The target is the addiction module antidote protein from Pseudomonadota.

Target sequence: MSYLPTEQDLTTQKFDVVEFLQTEEEMQFYLAEMLEEGTPDEIIQALNDIARARGIAQLAKDTGLGRESLYKTLSQGSKPRFETILSIIRALGMQLSTVPKQEVRIA

Starting antibody Fv, numbered sequentially along each chain: VH: QVQLVQSGAEVKKPGASVKVSCKAFGYTFTLHLIHWVRQAPGQGLEWVGWIKNGSGKTRYAQKFQGRVTMTRDTSISTAYMELSRLRSDDTAVYYCARQKQRYSMFLDSWGQGTMVTVSS VL: DIQMTQSPSSVSASVGDRVTIACQASQYVDNGLNWYQQRPGKAPQLLIYKASRLQSGVPSRFSGSGSGTDFTLTINSLQPEDFATYYCQQGYYSDVTFGGGTKLEIK

A model of the two together, with the target as the first chain:
Amino acid sequence: MSYLPTEQDLTTQKFDVVEFLQTEEEMQFYLAEMLEEGTPDEIIQALNDIARARGIAQLAKDTGLGRESLYKTLSQGSKPRFETILSIIRALGMQLSTVPKQEVRIA
Amino acid sequence: QVQLVQSGAEVKKPGASVKVSCKAFGYTFTLHLIHWVRQAPGQGLEWVGWIKNGSGKTRYAQKFQGRVTMTRDTSISTAYMELSRLRSDDTAVYYCARQKQRYSMFLDSWGQGTMVTVSS
Amino acid sequence: DIQMTQSPSSVSASVGDRVTIACQASQYVDNGLNWYQQRPGKAPQLLIYKASRLQSGVPSRFSGSGSGTDFTLTINSLQPEDFATYYCQQGYYSDVTFGGGTKLEIK
């Protein structure tokens, strides 16, 4: 007896975070979370996800960077220049800052 | 602090519907997802679906497709799960749980559970 | 549909023991594997996310390892409060799947 699939059950789909990045506020929040808790590779992946959600053409316009440069910079395994990372953060309406790291060992 | 408070226990007859609520506290409701997970007596955890609180986008487990509806009211930070055409094997504790991070599907805060009993 | 197989289904151990619980995914899930503890009559609580990251407030005696399809939860120096059922859960695909659970009994 064969299974009759529904629209959602036709194939197993990978979770794609881009589906949850529809507003600038959502993109800002996502990047902030990844900057706080993510590894360098995870941060680069987050920038890639945001570029996909926003559109490479639009992000190129907002940052002043070339489309090909952005595409290469955000590809898997890349090591983007800090200047590029900073430009993307600023294009999202954010700024980079630091806070002192504290060890907290309270009851 | 993050807290999810669910509506009280329900007793239903077969064929009825139940709507369980989950009120969120201590975080920006519209930036996160709510999952619904159920547990029949003496059984393991079974995923029912999720809702993206900001947009209202949903995904349901195949088993529940066509019988479950997940909604939310962003003005009161509350998610809902409605299960229709109830049958005795829907008897379970229904949990809501928060997905904290958009990039990873882990459930970091759970409601207390709502017992739904379906009996003649 | 992806299936998550936990082993053993139950285990008995003494306070101070080291316990290892296994979880196997039927398909590749990268590091998208999470662990939960559920005490009797209580809601589940997150222990480990992304295979190896400790949730805030979880004692360091808990650790997770693995990637791809094979994962383990390890409890070093078992304590009386660790009596519970443990569930793995994949979060790599858009549909979430839980393992069948492992009941840990303390002698």

Every structure and every effect on binding described here is predicted by computation, not measured.

The first design makes the substitution light D95Y, which is predicted to diminish binding relative to the start. Light D95, in CDR-L3, has no lasting contact with the target, whereas the tyrosine reaches target T11. The added contact does not explain the loss. One possibility is that the short aspartate suits the shape of this loop, where the adjacent light S94 forms a backbone hydrogen bond with target Q13. The starting sequence remains the working design.

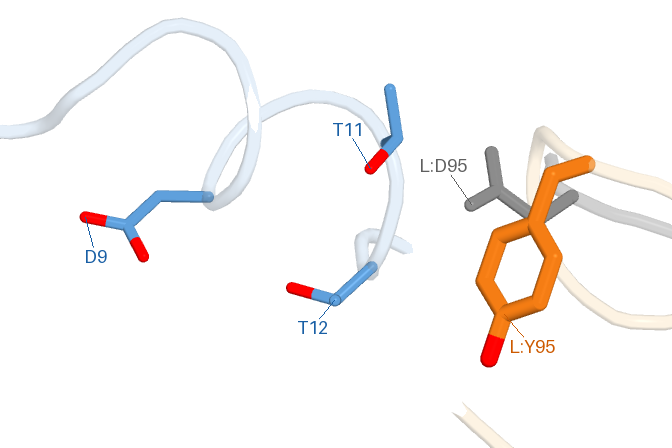
Light D95Y is shown with the old side chain in gray, the new one in orange, and target D9, T11 and T12 in blue. The close-ups each come from a single predicted structure, whose polar contacts are dashed; the text counts only contacts that most of the models share.

Light Y93M, in the same loop, is also predicted to diminish binding. The tyrosine lies along target T12, Q13 and K14. Methionine covers the same stretch, and light S94 gains packing against target Q13, so the contacts alone give no reason for the decline. A flat, rigid ring may support this target loop better than a flexible chain can. The working design keeps its tyrosine.

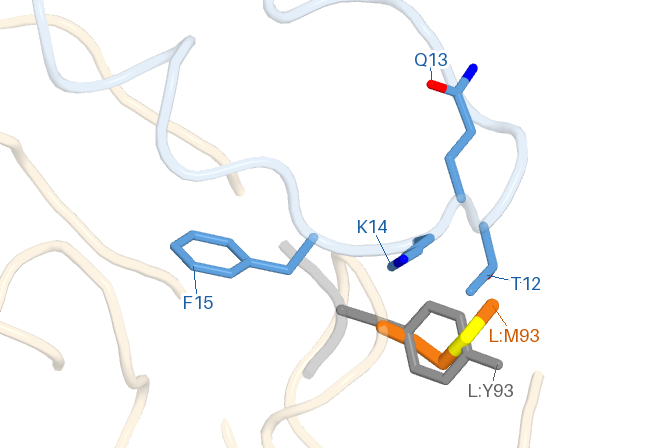
Light Y93M is shown beside target T12, Q13, K14 and F15.

With light D95E, the prediction is again diminished binding. The aspartate holds no steady target contact, and the glutamate design gives no reliable model of the complex from which to read new ones. Since the charge is preserved, a negative charge alone appears insufficient here. Glutamate and tyrosine are both larger than aspartate, which suggests that size or loop geometry matters. Light D95 stays.

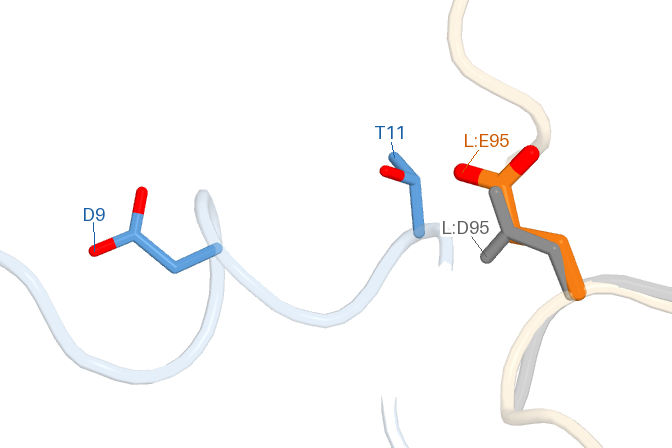
Light D95E is shown with target D9 and T11.

Light Y93K is predicted to diminish binding and is set aside. It removes the ring that rests on target T12, Q13 and K14, and the resulting complex is too uncertain to show what the lysine does. A positive charge near target K14 could be unfavorable, but neutral methionine also fares worse than tyrosine. Loss of the aromatic side chain is the inference that fits both substitutions.

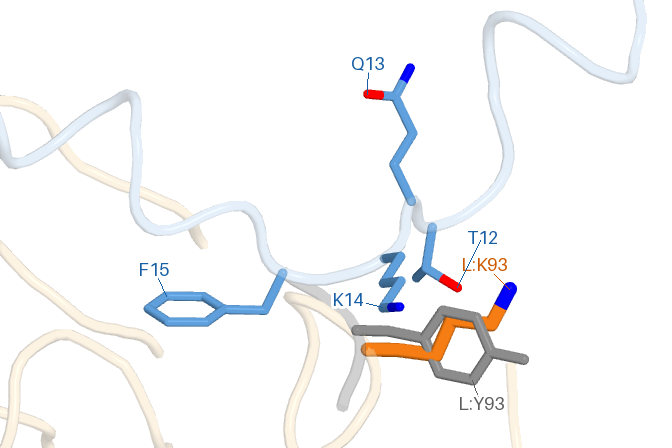
Light Y93K is shown alongside target T12, Q13, K14 and F15.

Heavy Y103S, in CDR-H3, is predicted to boost binding. The tyrosine sits against target V17, Y30 and M34, a largely hydrophobic patch on helices. Serine retains the contacts with target V17 and Y30, while heavy Q101 takes over the packing against target M34. The large ring may crowd this spot, with a small side chain letting the rest of the loop settle against the target. This becomes the working design.

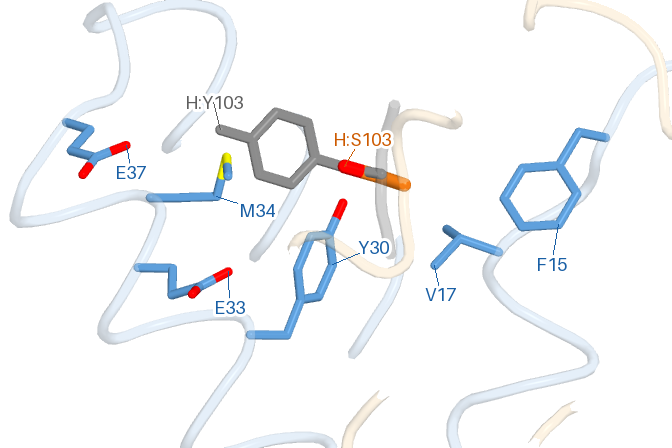
Heavy Y103S is shown among target F15, V17, Y30, E33, M34 and E37.

Heavy T30D leaves predicted binding about level with the new working design. The threonine, in CDR-H1, only grazes target E26, and so does the aspartate. An acid beside a glutamate might be expected to repel, but this position seems too peripheral for the charge to count. The substitution is not carried forward.

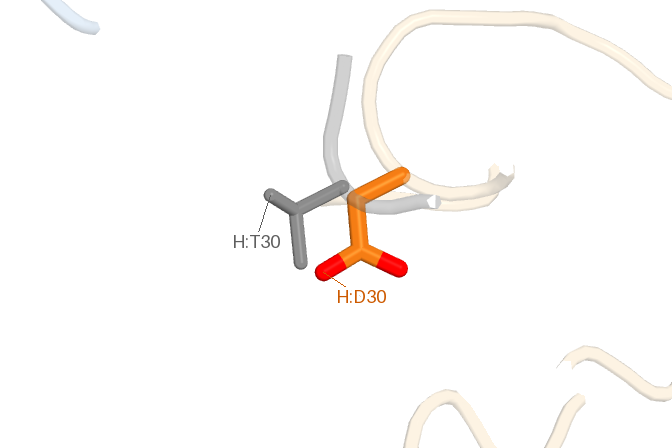
Heavy T30D is shown with no target residue near enough to draw.

Heavy K100N has little effect on predicted binding. This CDR-H3 lysine forms a salt bridge with target E37, whereas asparagine merely brushes target E33. Its neighbors change partners: heavy Q101 shifts from target M34 to F29, and heavy R102 gains salt bridges with target E33 and E37 while giving up its packing on target E26 and its hydrogen bond to the target F20 backbone. The arginine plausibly makes up for the missing lysine at this acidic helix. The working design retains heavy K100.

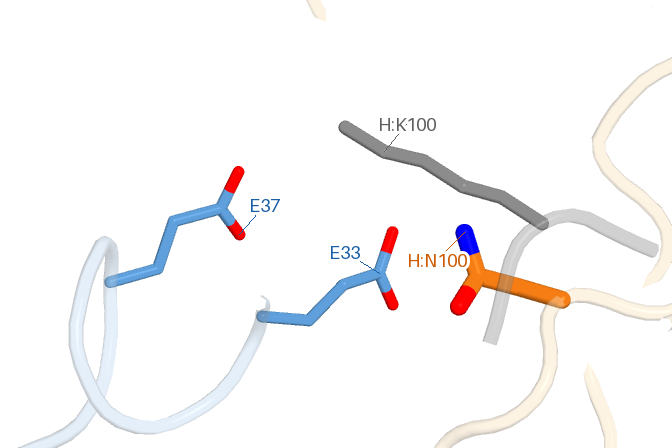
Heavy K100N is shown with target E33 and E37.

For heavy K57E, in CDR-H2, the computation predicts diminished binding. In the working design the lysine pairs with target E19 and leans on target F20. Glutamate loses these interactions and puts a negative charge close to target E19. Elsewhere, heavy K52 gains a hydrogen bond to the target E19 backbone, and heavy L31 loses contact with target E26. Turning an attraction into a repulsion is the likely cost, and the substitution is dropped.

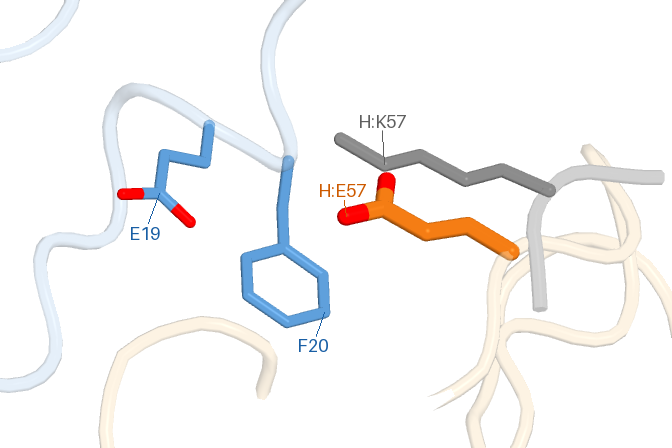
Heavy K57E is shown next to target E19 and F20.

Heavy K57R is predicted to leave binding essentially unchanged. Arginine reproduces both the salt bridge with target E19 and the packing against target F20. Read alongside the glutamate result, this suggests that a long, positively charged side chain suits the position, with little to choose between these two. The lysine stays.

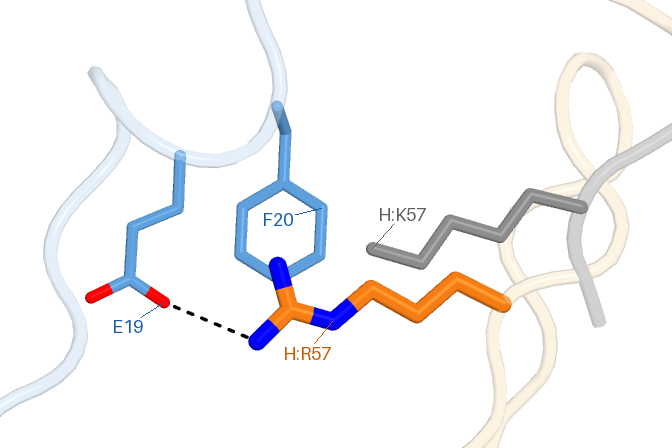
Heavy K57R is shown with target E19 and F20.

Heavy T30A makes no appreciable difference to predicted binding. Alanine gives up the threonine's faint contact with target E26 and forms no steady replacement. With aspartate and alanine both tolerated, this side chain appears to contribute little to the interface. The working design is unchanged.

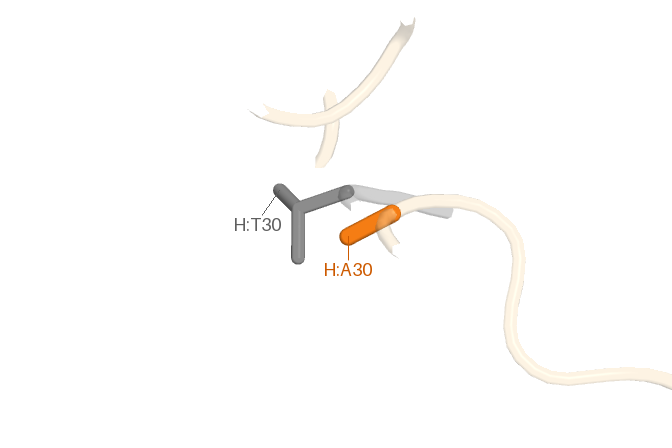
Heavy T30A is shown without target residues, as none lies close enough.

Predicted binding also holds steady with light Q27A. The glutamine, in CDR-L1, just reaches target T12, and alanine has no lasting target contact. Heavy Q101 also loses its packing against target M34 in this model. Neither loss appears to cost much, but the substitution brings no advantage and is not kept.

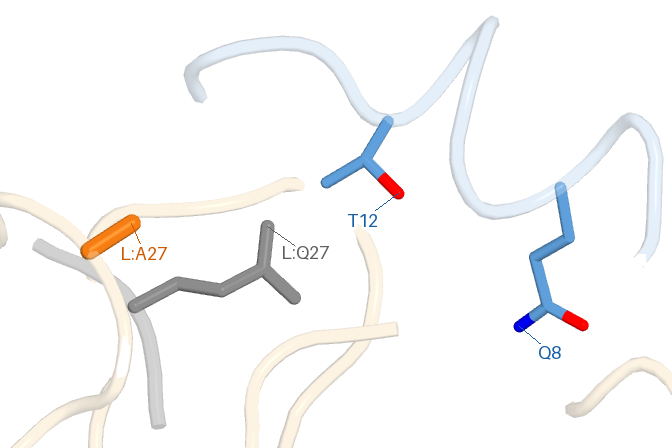
Light Q27A is shown with target Q8 and T12.

Light Q27N is predicted neither to boost nor to diminish binding. Asparagine keeps the amide on a shorter side chain and, like alanine, loses the glancing contact with target T12. The two designs together imply that this contact is dispensable. Light Q27 remains in the working design.

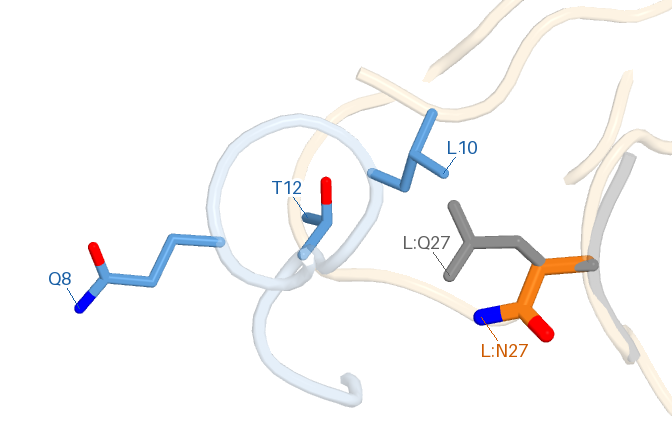
Light Q27N is shown with target Q8, L10 and T12.

Heavy L33F brings a predicted boost in binding. This CDR-H1 leucine touches target F20 in the starting model but has no steady contact in the working design. Phenylalanine reaches both target F15 and F20. Around it, heavy K52 gains a hydrogen bond to target Q22 and heavy R102 settles against target F29 and Y30, although heavy K57 loses its salt bridge with target E19. The larger ring probably fills hydrophobic space beside the target's phenylalanines that leucine leaves open. Heavy L33F joins heavy Y103S in the working design.

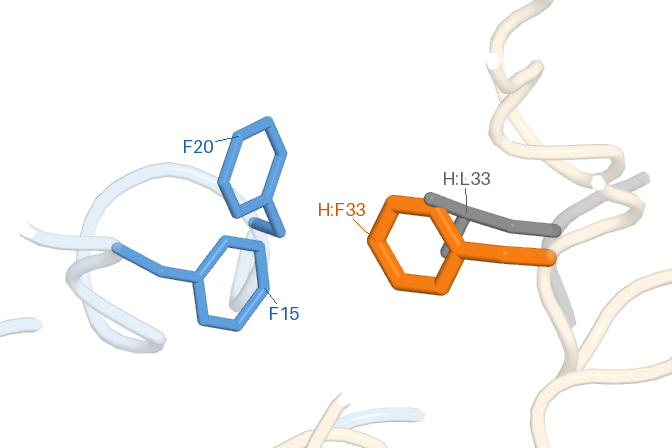
Heavy L33F is shown beside target F15 and F20.

Heavy K52Y, in CDR-H2, is predicted to boost binding further. The lysine lies against target F20, hydrogen bonds to target Q22 and forms a salt bridge with target E26. Tyrosine gives up that hydrogen bond and the charge pair, but it stays against target F20 and both packs against and hydrogen bonds to target E26. The salt bridge between heavy K57 and target E19 also returns.

A ring with a hydroxyl seems well matched to a spot where aromatic and acidic target residues meet, though the restored salt bridge may supply part of the gain. The substitution is carried into the working design.

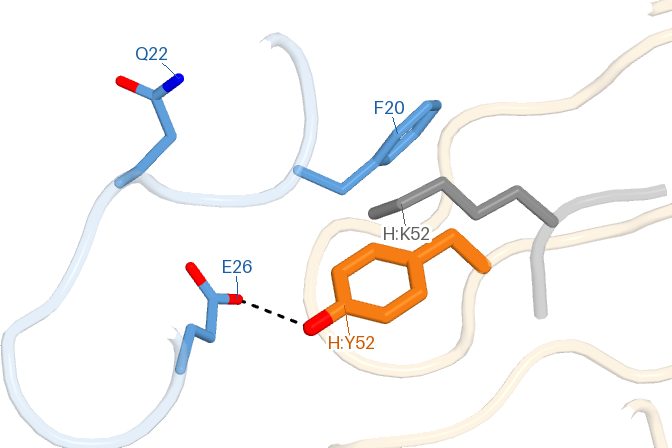
Heavy K52Y is shown with target F20, Q22 and E26.

With light K50N, predicted binding stays about where it is. The CDR-L2 lysine forms a salt bridge with target E42, which asparagine only skims. Light R53 gains a hydrogen bond to the backbone of target E37, and heavy R102 loses its packing against target E33. These changes may offset one another, or the lysine may add little because light R53 also pairs with target E42 in the working design. Light K50 is retained.

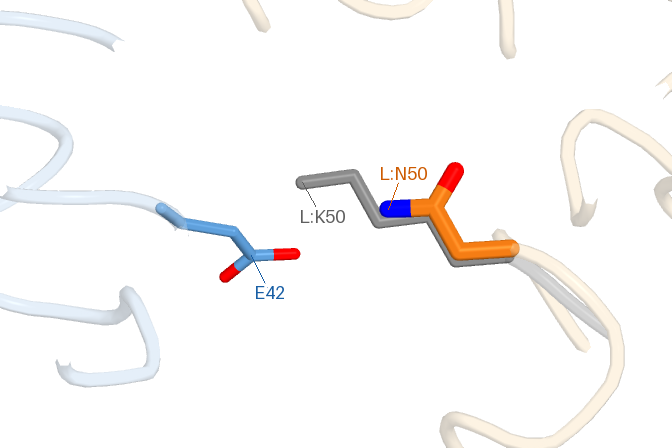
Light K50N is shown near target E42.

Light L54G is predicted to be neutral for binding. Neither leucine nor glycine at this CDR-L2 position keeps any contact with the target, and no contacts change elsewhere. Glycine can loosen a loop, but no such cost is evident here. The working design keeps the leucine.

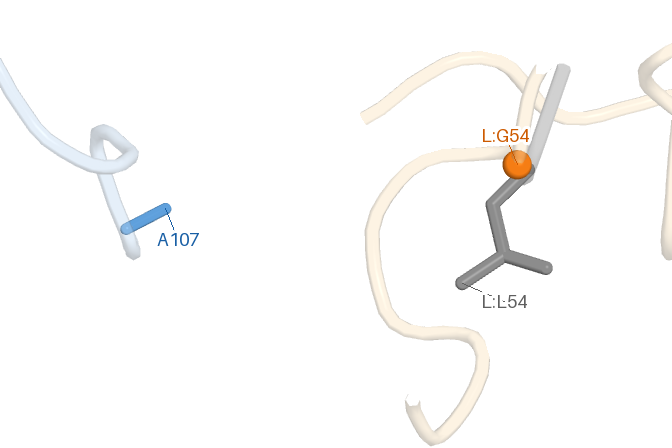
Light L54G is shown with target A107.

Heavy Q101H gives much the same predicted binding as the working design. The CDR-H3 glutamine rests against target E33 and M34. Histidine stays on target E33 and exchanges target M34 for packing and a hydrogen bond with target E37, which also gains a hydrogen bond from light Y49. The new polar contacts may only repay the lost packing and the cost of displacing water from the glutamate. The substitution is not adopted.

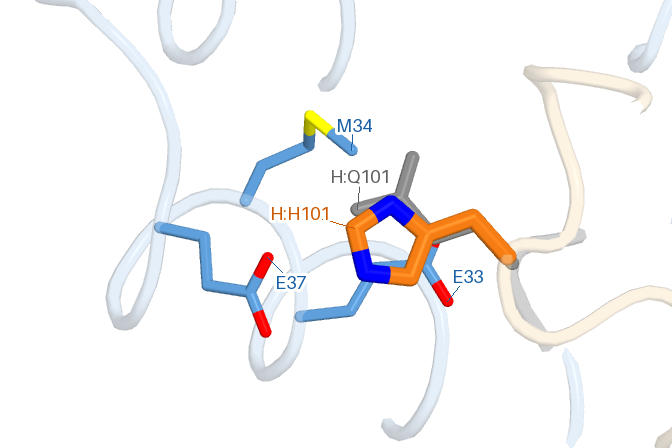
Heavy Q101H is shown with target E33, M34 and E37.

The best design overall is heavy L33F+K52Y+Y103S, with the light chain unchanged. It is predicted to bind far better than the start, and its interface is modelled with confidence.

Final sequence: VH: QVQLVQSGAEVKKPGASVKVSCKAFGYTFTLHFIHWVRQAPGQGLEWVGWIYNGSGKTRYAQKFQGRVTMTRDTSISTAYMELSRLRSDDTAVYYCARQKQRSSMFLDSWGQGTMVTVSS VL: DIQMTQSPSSVSASVGDRVTIACQASQYVDNGLNWYQQRPGKAPQLLIYKASRLQSGVPSRFSGSGSGTDFTLTINSLQPEDFATYYCQQGYYSDVTFGGGTKLEIK

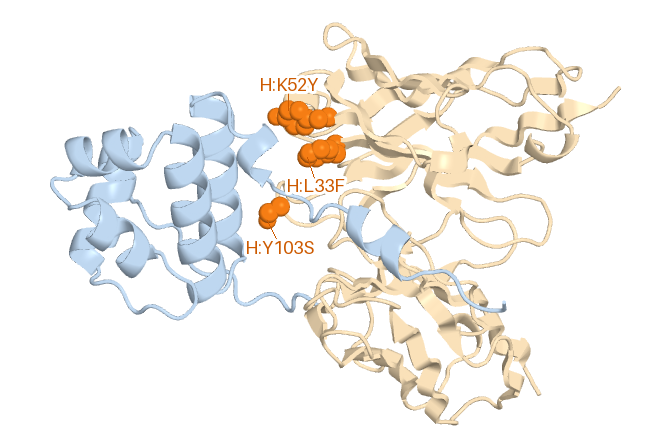
The whole final complex is shown with the target in pale blue, the binder in pale orange, and the side chains of heavy L33F+K52Y+Y103S as orange spheres.

Against this target, the predictions favor aromatic packing around target F15 and F20. Phenylalanine at heavy 33 reaches both rings, and tyrosine at heavy 52 covers target F20 while hydrogen bonding to target E26. Heavy W50 and M105 complete this patch, and heavy L31 and H32 meet target F29, though none of these is varied. At heavy 103, facing target V17 and Y30, small serine is preferred to bulky tyrosine, with heavy Q101 and R102 lying along the target helix beside it.

Among the charged contacts, the predictions favor lysine or arginine at heavy 57, opposite target E19. Heavy K100 and light K50 pair with target E37 and E42 respectively, but either can become asparagine with little predicted change. In CDR-L3, light Y92 and S94 hold the backbone of target F15 and Q13, and the preferred side chains nearby are tyrosine at light 93 and aspartate at light 95.

Heavy 30, heavy 101, light 27 and light 54 tolerate the substitutions tried without gaining from them. What the predictions disfavor is an acid at heavy 57, a flexible chain in place of the ring at light 93, and a larger residue such as glutamate or tyrosine at light 95.